# Designing a minibinder for a bacterial cupin domain-containing protein

Target sequence: MTGSAKATVFIDNEKVIVTEYRFGVGDNTGWHRHGHDYVVVPLMDGKVKLVTKDGDSIAEMKKGVPYFRSEGVEHDVINANDGEYAFIEIELK

Starting binder: SPVKMAAFIIQDSVGDLIEQLSGLVDLMTDEEKKIFDEVKVRYGFVSSYFNKYADKLSEKQAENVLDSLIFFMVKLLKIQGGIQERNN

A model of the two together, with the target as the first chain:
Amino acid sequence: MTGSAKATVFIDNEKVIVTEYRFGVGDNTGWHRHGHDYVVVPLMDGKVKLVTKDGDSIAEMKKGVPYFRSEGVEHDVINANDGEYAFIEIELK
Amino acid sequence: SPVKMAAFIIQDSVGDLIEQLSGLVDLMTDEEKKIFDEVKVRYGFVSSYFNKYADKLSEKQAENVLDSLIFFMVKLLKIQGGIQERNN
């Protein structure tokens, strides 16, 4: 049985929304569309499965190595690790 | 504290970006160099403060540190992106 990632908002101000997403094994974000450009900062090494309408892929994640994505990305994100996984999402208003 | 933990990791991320970009200064515009120099100075102050006082910070103070570190990270990523766009 899989569940939903736990979202914890650390900062929500006029410039950014900073949210921690924490996943148990097999947990997912659910299908969603990003309304802002955003940066992801992995809190640990690992991988996530990205489910899009055009197919699935595995993204390799390095602790502390940020990556950028444009507004309009629409997907489900699934923890593909053997244990708990987490990252910070920074939405740029 | 989850906020403090995130701040430590983003502090390391900013430090790594500064180190990486320091090898690429010749590829920066004059505007990017000015921003890079300013970020390095401000990061130094924020990082020293956080390292010294992390255990004693209130939740709000930790959020302010995190907000500052994120601001630096975004500036550095924009510089990195600009270099990549002009050279790839």

All structures and binding outcomes here are computed predictions, not measurements.

## Round 1: S13V

Ser13, in the binder's first helix, hydrogen-bonds to the backbone of the target's Gly64. How would S13V change engagement with the target?

Predicted engagement weakens sharply, and no reliable binding position emerges. Valine lacks serine's hydroxyl, so the loss may reflect an unsatisfied target backbone.

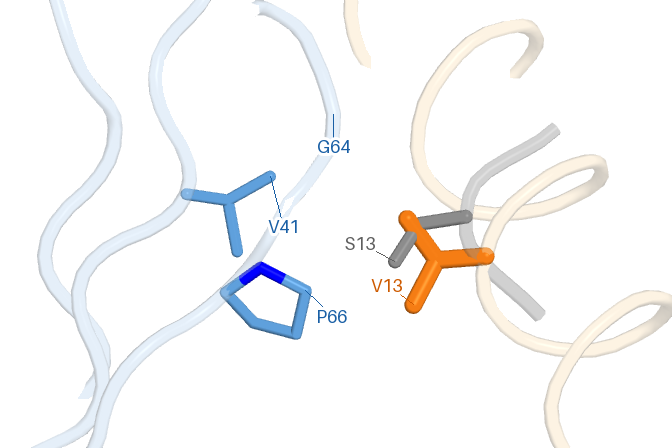
S13V near the target's Val41, Gly64 and Pro66, with the old side chain gray, the new one orange and target residues blue. Throughout, dashed lines are the polar contacts of just the one model drawn; the text follows the consensus of the predictions, so the two can differ.

## Round 2: Q11E and S13V

Say we pair S13V with Q11E, at a first-helix glutamine that has no consistent target contact. Gain, loss or no real change?

A predicted loss, though milder than before. Val13 rests against the target's Gly64 and Pro66 without the hydrogen bond. Glu11 seems to soften the damage, but it makes no lasting contact that would explain how.

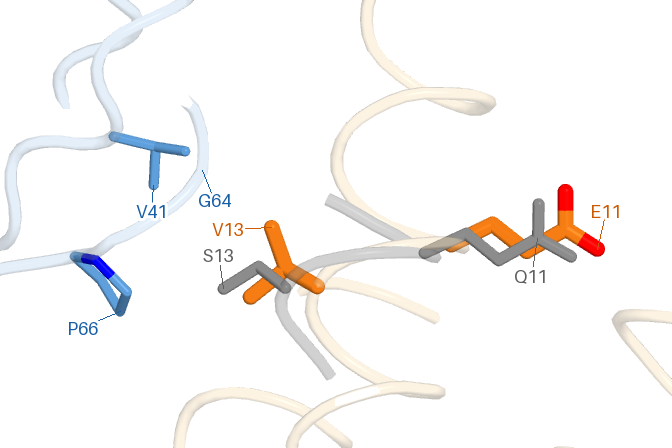
S13V and Q11E, with the target's Val41, Gly64 and Pro66.

## Round 3: L17E and L77I

The binder's Leu17 grazes the target's Pro66, while Leu77, in the third helix, packs against Val39 and Pro66. Do L17E and L77I together help or hurt?

They hurt predicted binding badly, leaving the placement uncertain. Either a charge beside this nonpolar patch or isoleucine's different branching could be responsible.

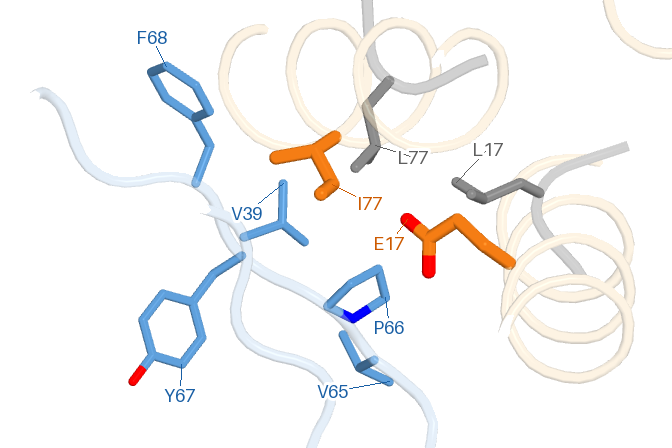
L77I and L17E, with the target's Val39, Pro66, Tyr67 and Phe68.

## Round 4: V3T

The binder's Val3 lies against the target's Phe10. True or false: with V3T, the binder holds the target less well than the parent sequence, the best design so far?

True, predicted binding falls steeply, and no convincing complex forms. Threonine has nearly valine's shape, which suggests that its hydroxyl is unwelcome on this hydrophobic surface.

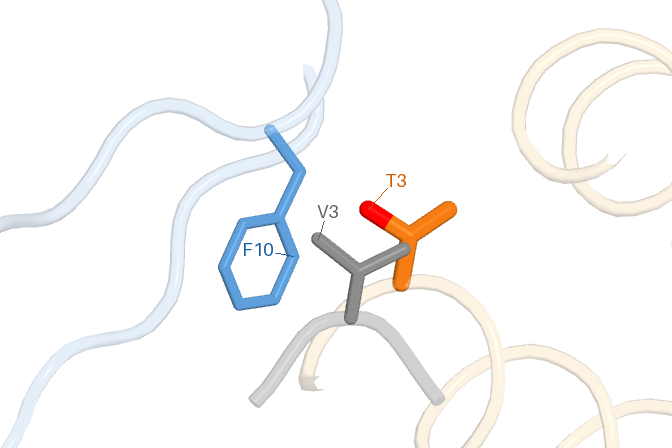
V3T beside the target's Phe10.

## Round 5: P2Y and D67E

The binder's Pro2 also touches Phe10, and its third-helix Asp67 hydrogen-bonds to the target's Asn13. How does the P2Y and D67E variant compare with the parent sequence?

It is predicted to bind about as well, and is not carried forward. Glu67 keeps the hydrogen bond and Tyr2 only brushes Phe10, while the binder's Phe71 reaches the target's Lys15 and Val16. Small gains and losses may cancel.

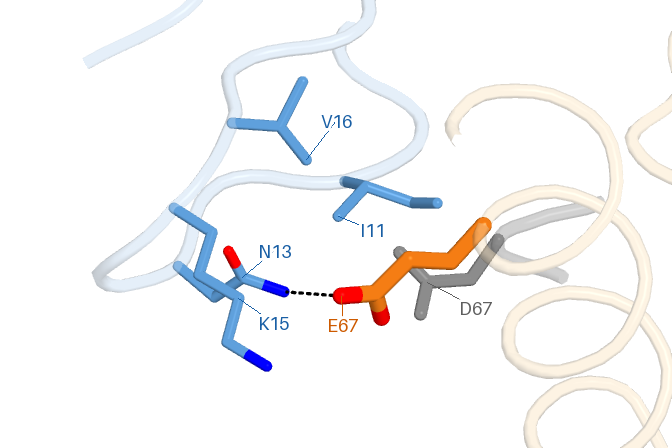
D67E with the target's Ile11, Asn13, Lys15 and Val16.

## Round 6: S13I

What's the likely effect of S13I, which replaces the binder's serine bonded to the target's Gly64?

Likely a large loss in binding, with no dependable docking arrangement. Like valine, isoleucine probably crowds the target loop while offering no hydrogen bond.

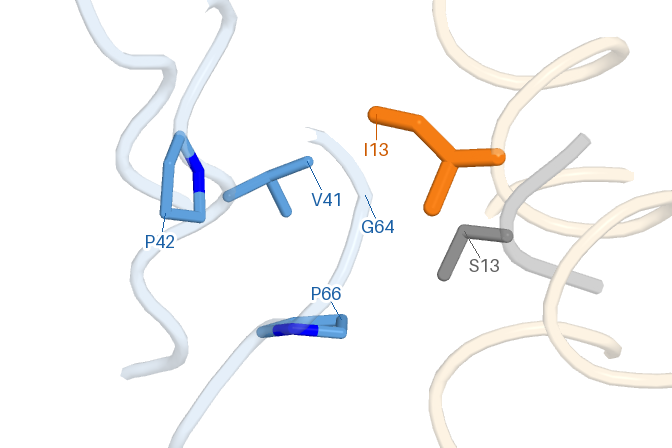
S13I with the target's Val41, Pro42, Gly64 and Pro66.

## Round 7: S13H and I70M

The binder's Ile70 sits against Val18 and Ile90 on the target's strands. How would I70M, together with S13H at the Gly64 contact, change engagement?

Modelled engagement is far weaker, and the binder's position is unresolved. Histidine may be too bulky, or flexible methionine may fit the strands less snugly. The pair cannot tell us which.

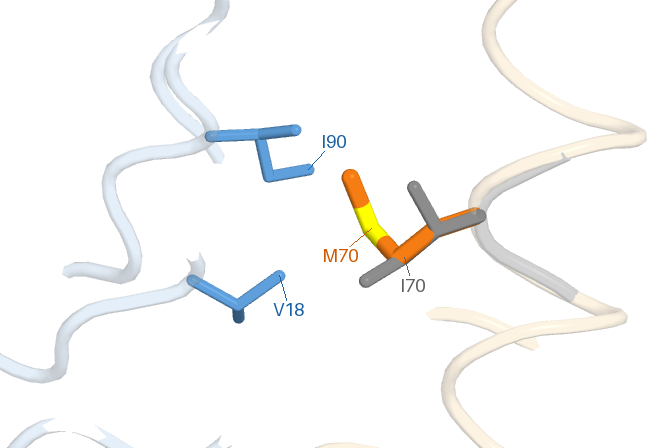
I70M, with the variant overlaid on the earlier design's pose, near the target's Val18 and Ile90.

## Round 8: S13N

Say we engineer S13N into the binder, giving the target's Gly64 an amide neighbor instead of a hydroxyl. Gain, loss or no real change?

A large predicted loss, without a trustworthy pose. Asparagine can hydrogen-bond, so polarity alone seems insufficient. Serine's short reach probably matters too.

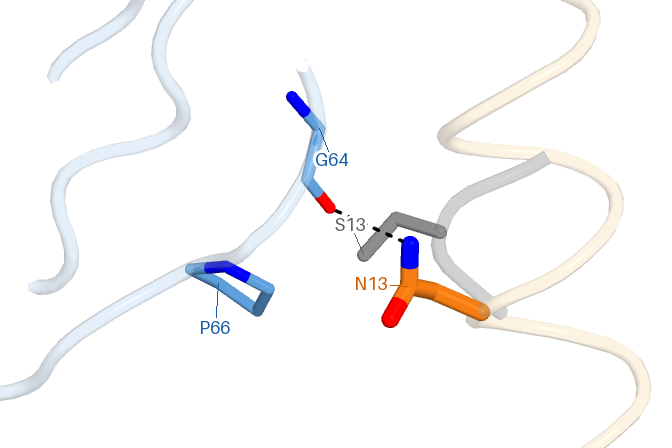
S13N with the target's Gly64 and Pro66.

## Round 9: P2L and A6M

The binder's Pro2 and Ala6 both contact the target's Phe10, and Ala6 also meets Ile88. Do P2L and A6M help or hurt?

They hurt greatly in the prediction, which finds no clear binding mode. Methionine may overfill alanine's space, although the leucine could also contribute.

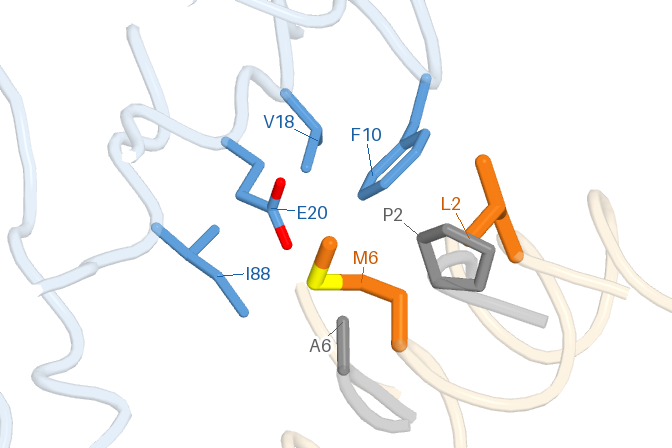
A6M and P2L, with the target's Phe10, Val18, Glu20 and Ile88.

## Round 10: A6L and I9G

One turn beyond Ala6 and its Phe10 and Ile88 contacts, the binder's Ile9 touches the target's Leu43 and Lys63. True or false: A6L with I9G binds less well than the parent sequence?

True, and by a wide predicted margin, with no credible placement. Leucine may be too large, while glycine removes packing and tends to destabilize helices. Either could account for the drop.

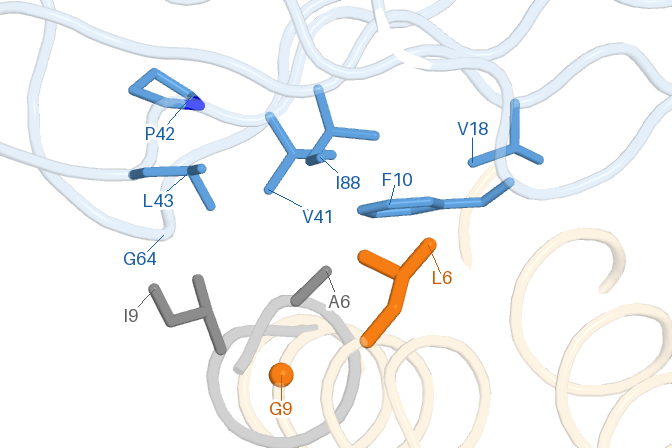
A6L and I9G, with target residues including Phe10, Leu43 and Ile88.

## Round 11: D67V

D67V puts a nonpolar side chain where the binder's aspartate hydrogen-bonds to the target's Asn13. How does this variant compare with the parent sequence?

It is predicted to bind much more tightly, and becomes the new parent sequence. Val67 only skims the target's Asn13, Lys15 and Val16, but other contacts shift. The binder's Val3 moves from Phe10 to Ile11, Met5 meets Phe10, and Glu63 packs against Ile11. Removing a charge from this partly hydrophobic edge may let the helices settle better.

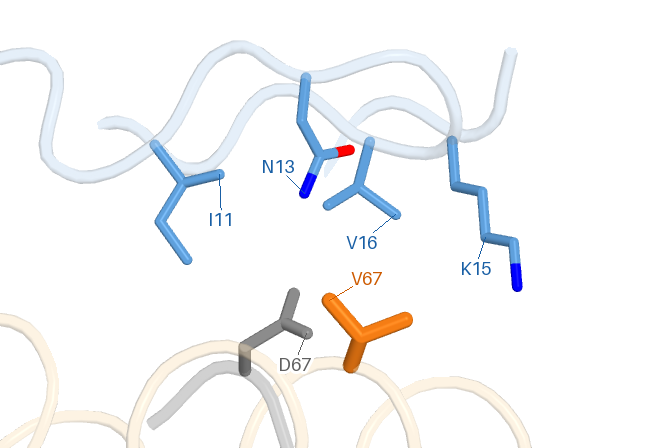
D67V with the target's Ile11, Asn13, Lys15 and Val16.

## Round 12: L77Y

The binder's Leu77 nestles against the target's Val39 and Pro66. What's the likely effect of L77Y?

Likely a severe loss in binding, and the complex cannot be modelled with confidence. Tyrosine's rigid ring and hydroxyl may fit poorly in a site that suits leucine's shape.

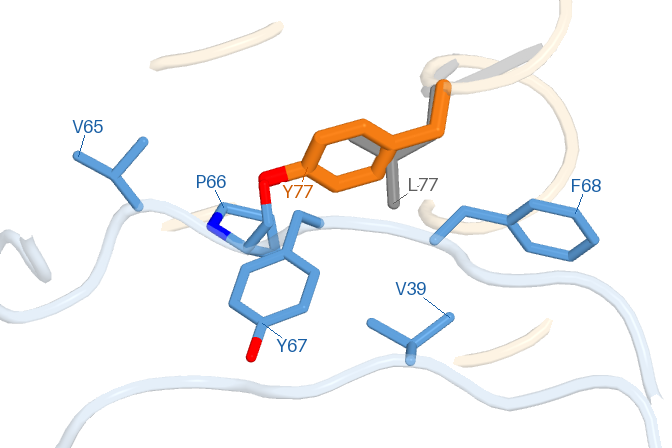
L77Y, with the variant overlaid on the earlier design's pose, near the target's Val39, Pro66, Tyr67 and Phe68.

## Round 13: M5F and V67S

The binder's Met5 rests on the target's Phe10, and Val67 lightly touches Asn13, Lys15 and Val16. How would M5F and V67S change engagement?

Predicted engagement weakens greatly. Phe5 packs against the target's Leu43 instead, and Ser67 just grazes Ile11 and Asn13. The binder also loses Glu63's hydrogen bond to Asn13 and Ile70's contact with Val16. Several contacts revert to the starting pattern, so one or both substitutions may undo the earlier shift.

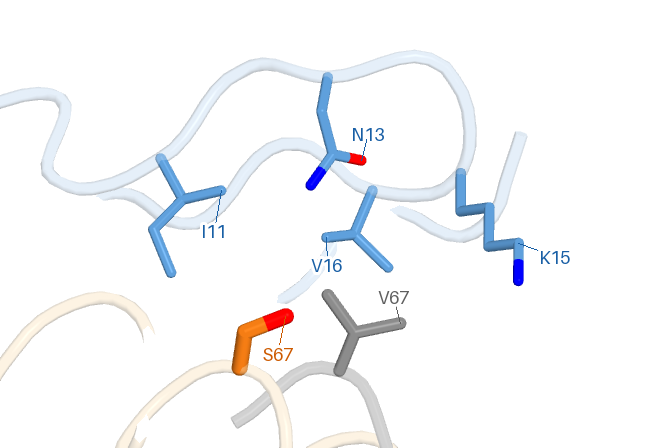
V67S with the target's Ile11, Asn13, Lys15 and Val16.

## Round 14: A6V and D55E

The binder's Ala6 now touches just Phe10, and Asp55, in the second helix, has no regular target contact. Say we introduce A6V and D55E. Gain, loss or no real change?

A large predicted gain, and both substitutions enter the parent sequence. Val6 still contacts Phe10, Glu55 makes no steady contact, and the binder's Leu77 adds the target's Tyr67. Valine plausibly fills the space better than alanine, but an indirect contribution from Glu55 cannot be excluded.

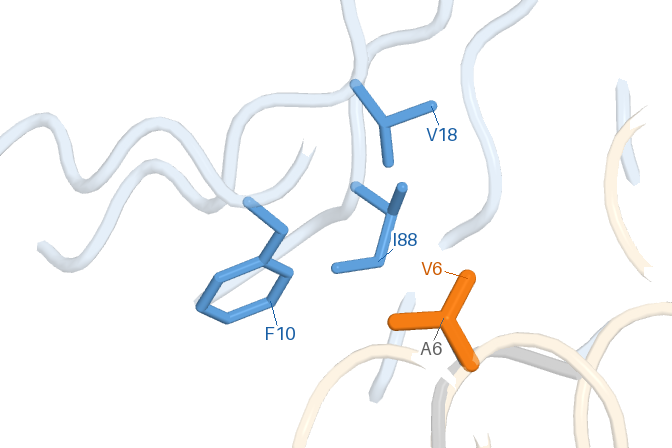
A6V with the target's Phe10, Val18 and Ile88.

## Round 15: S13Y

In this parent sequence, Ser13 bonds to the target's Gly64 backbone and also packs against Pro66. Does S13Y help or hurt?

It hurts predicted binding substantially. Tyr13 touches the target's Val41, Gly64 and Pro66 and hydrogen-bonds to the backbones of Pro42 and Gly64. However, the binder's Met73 loses Val41 and its Leu77 loses Phe68. The large ring may win local contacts at the expense of the third helix's fit.

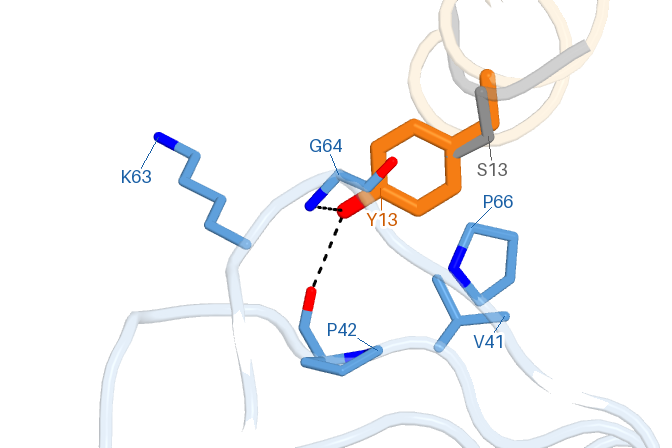
S13Y with the target's Val41, Pro42, Lys63, Gly64 and Pro66.

## Round 16: V6A and I70T

The binder's Val6 contacts the target's Phe10, and Ile70 now lies on Val16 and Ile90. True or false: V6A with I70T binds less well than the parent sequence?

True, modelled binding is far poorer, with no secure placement. Both substitutions shrink hydrophobic contacts, and threonine brings a hydroxyl to a nonpolar surface, so both may contribute.

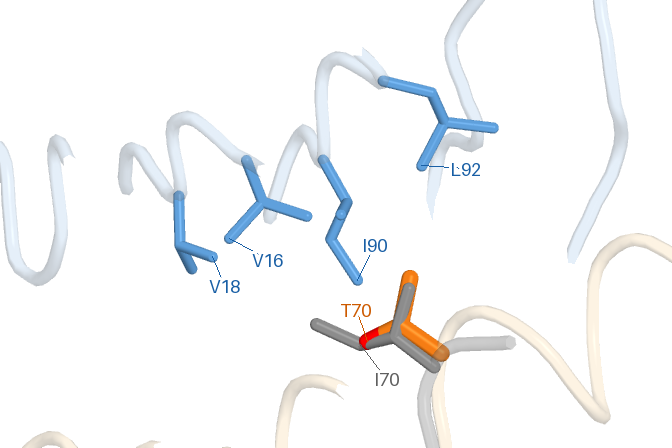
I70T with the target's Val16, Val18, Ile90 and Leu92.

## Round 17: V6A and E63N

The binder's Glu63 packs against the target's Ile11 and hydrogen-bonds to Asn13, while Val6 rests on Phe10. How does the V6A and E63N variant compare with the parent sequence?

It is predicted to bind much more weakly, and its pose is unreliable. The shorter asparagine may not span both contacts, and alanine offers Phe10 less surface. Their separate effects remain unknown.

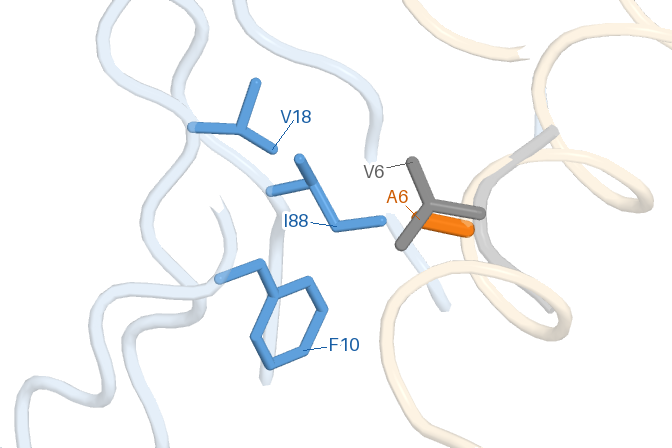
V6A with the target's Phe10, Val18 and Ile88.

## What the target wants

The best design comes from round 14 and carries A6V, D55E and D67V. It has a confidently modelled interface and is predicted to bind far better than the starting binder.

Final binder: SPVKMVAFIIQDSVGDLIEQLSGLVDLMTDEEKKIFDEVKVRYGFVSSYFNKYAEKLSEKQAENVLVSLIFFMVKLLKIQGGIQERNN

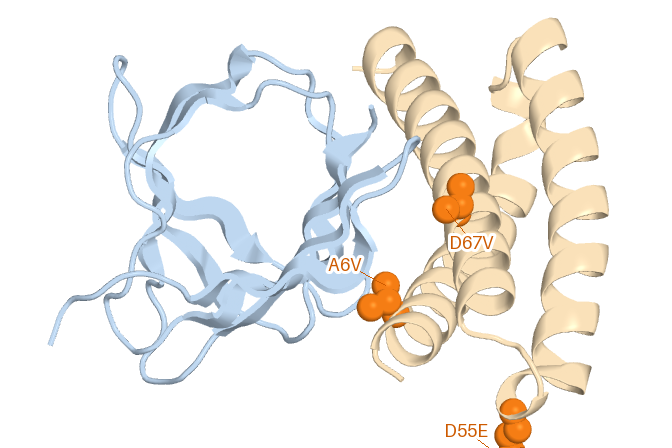
The final complex, with the target pale blue, the binder pale orange and side chains that differ from the start shown as orange spheres.

The predictions favor closely fitted hydrophobic side chains along the binder's first and third helices. In the first, Pro2, Met5 and Val6 gather around the target's Phe10, Val3 meets Ile11, and Ile10 meets Val41. Position 3 favors a nonpolar residue. Valine appears to suit position 6, although that position was never changed alone.

In the third helix, Leu66 touches the target's Ile11, while Ile70, Phe71 and Val74 cover Val16, Ile90 and Leu92. Met73 and Leu77 pack over Val39 and Pro66, with Leu77 also reaching Tyr67 and Phe68. At the binder's position 67, valine is favored over aspartate, even at the cost of a hydrogen bond.

Two polar contacts complete the interface. The binder's small Ser13 bonds to the Gly64 backbone, and every replacement tried was disfavored. The binder's Glu63 bonds to the target's Asn13, though the evidence for its importance is less direct.

The predictions argue against enlarging Ser13, putting a hydroxyl at position 3 or placing tyrosine at 77. More tentatively, they discourage long side chains at 6 and polar ones at 67 or 70.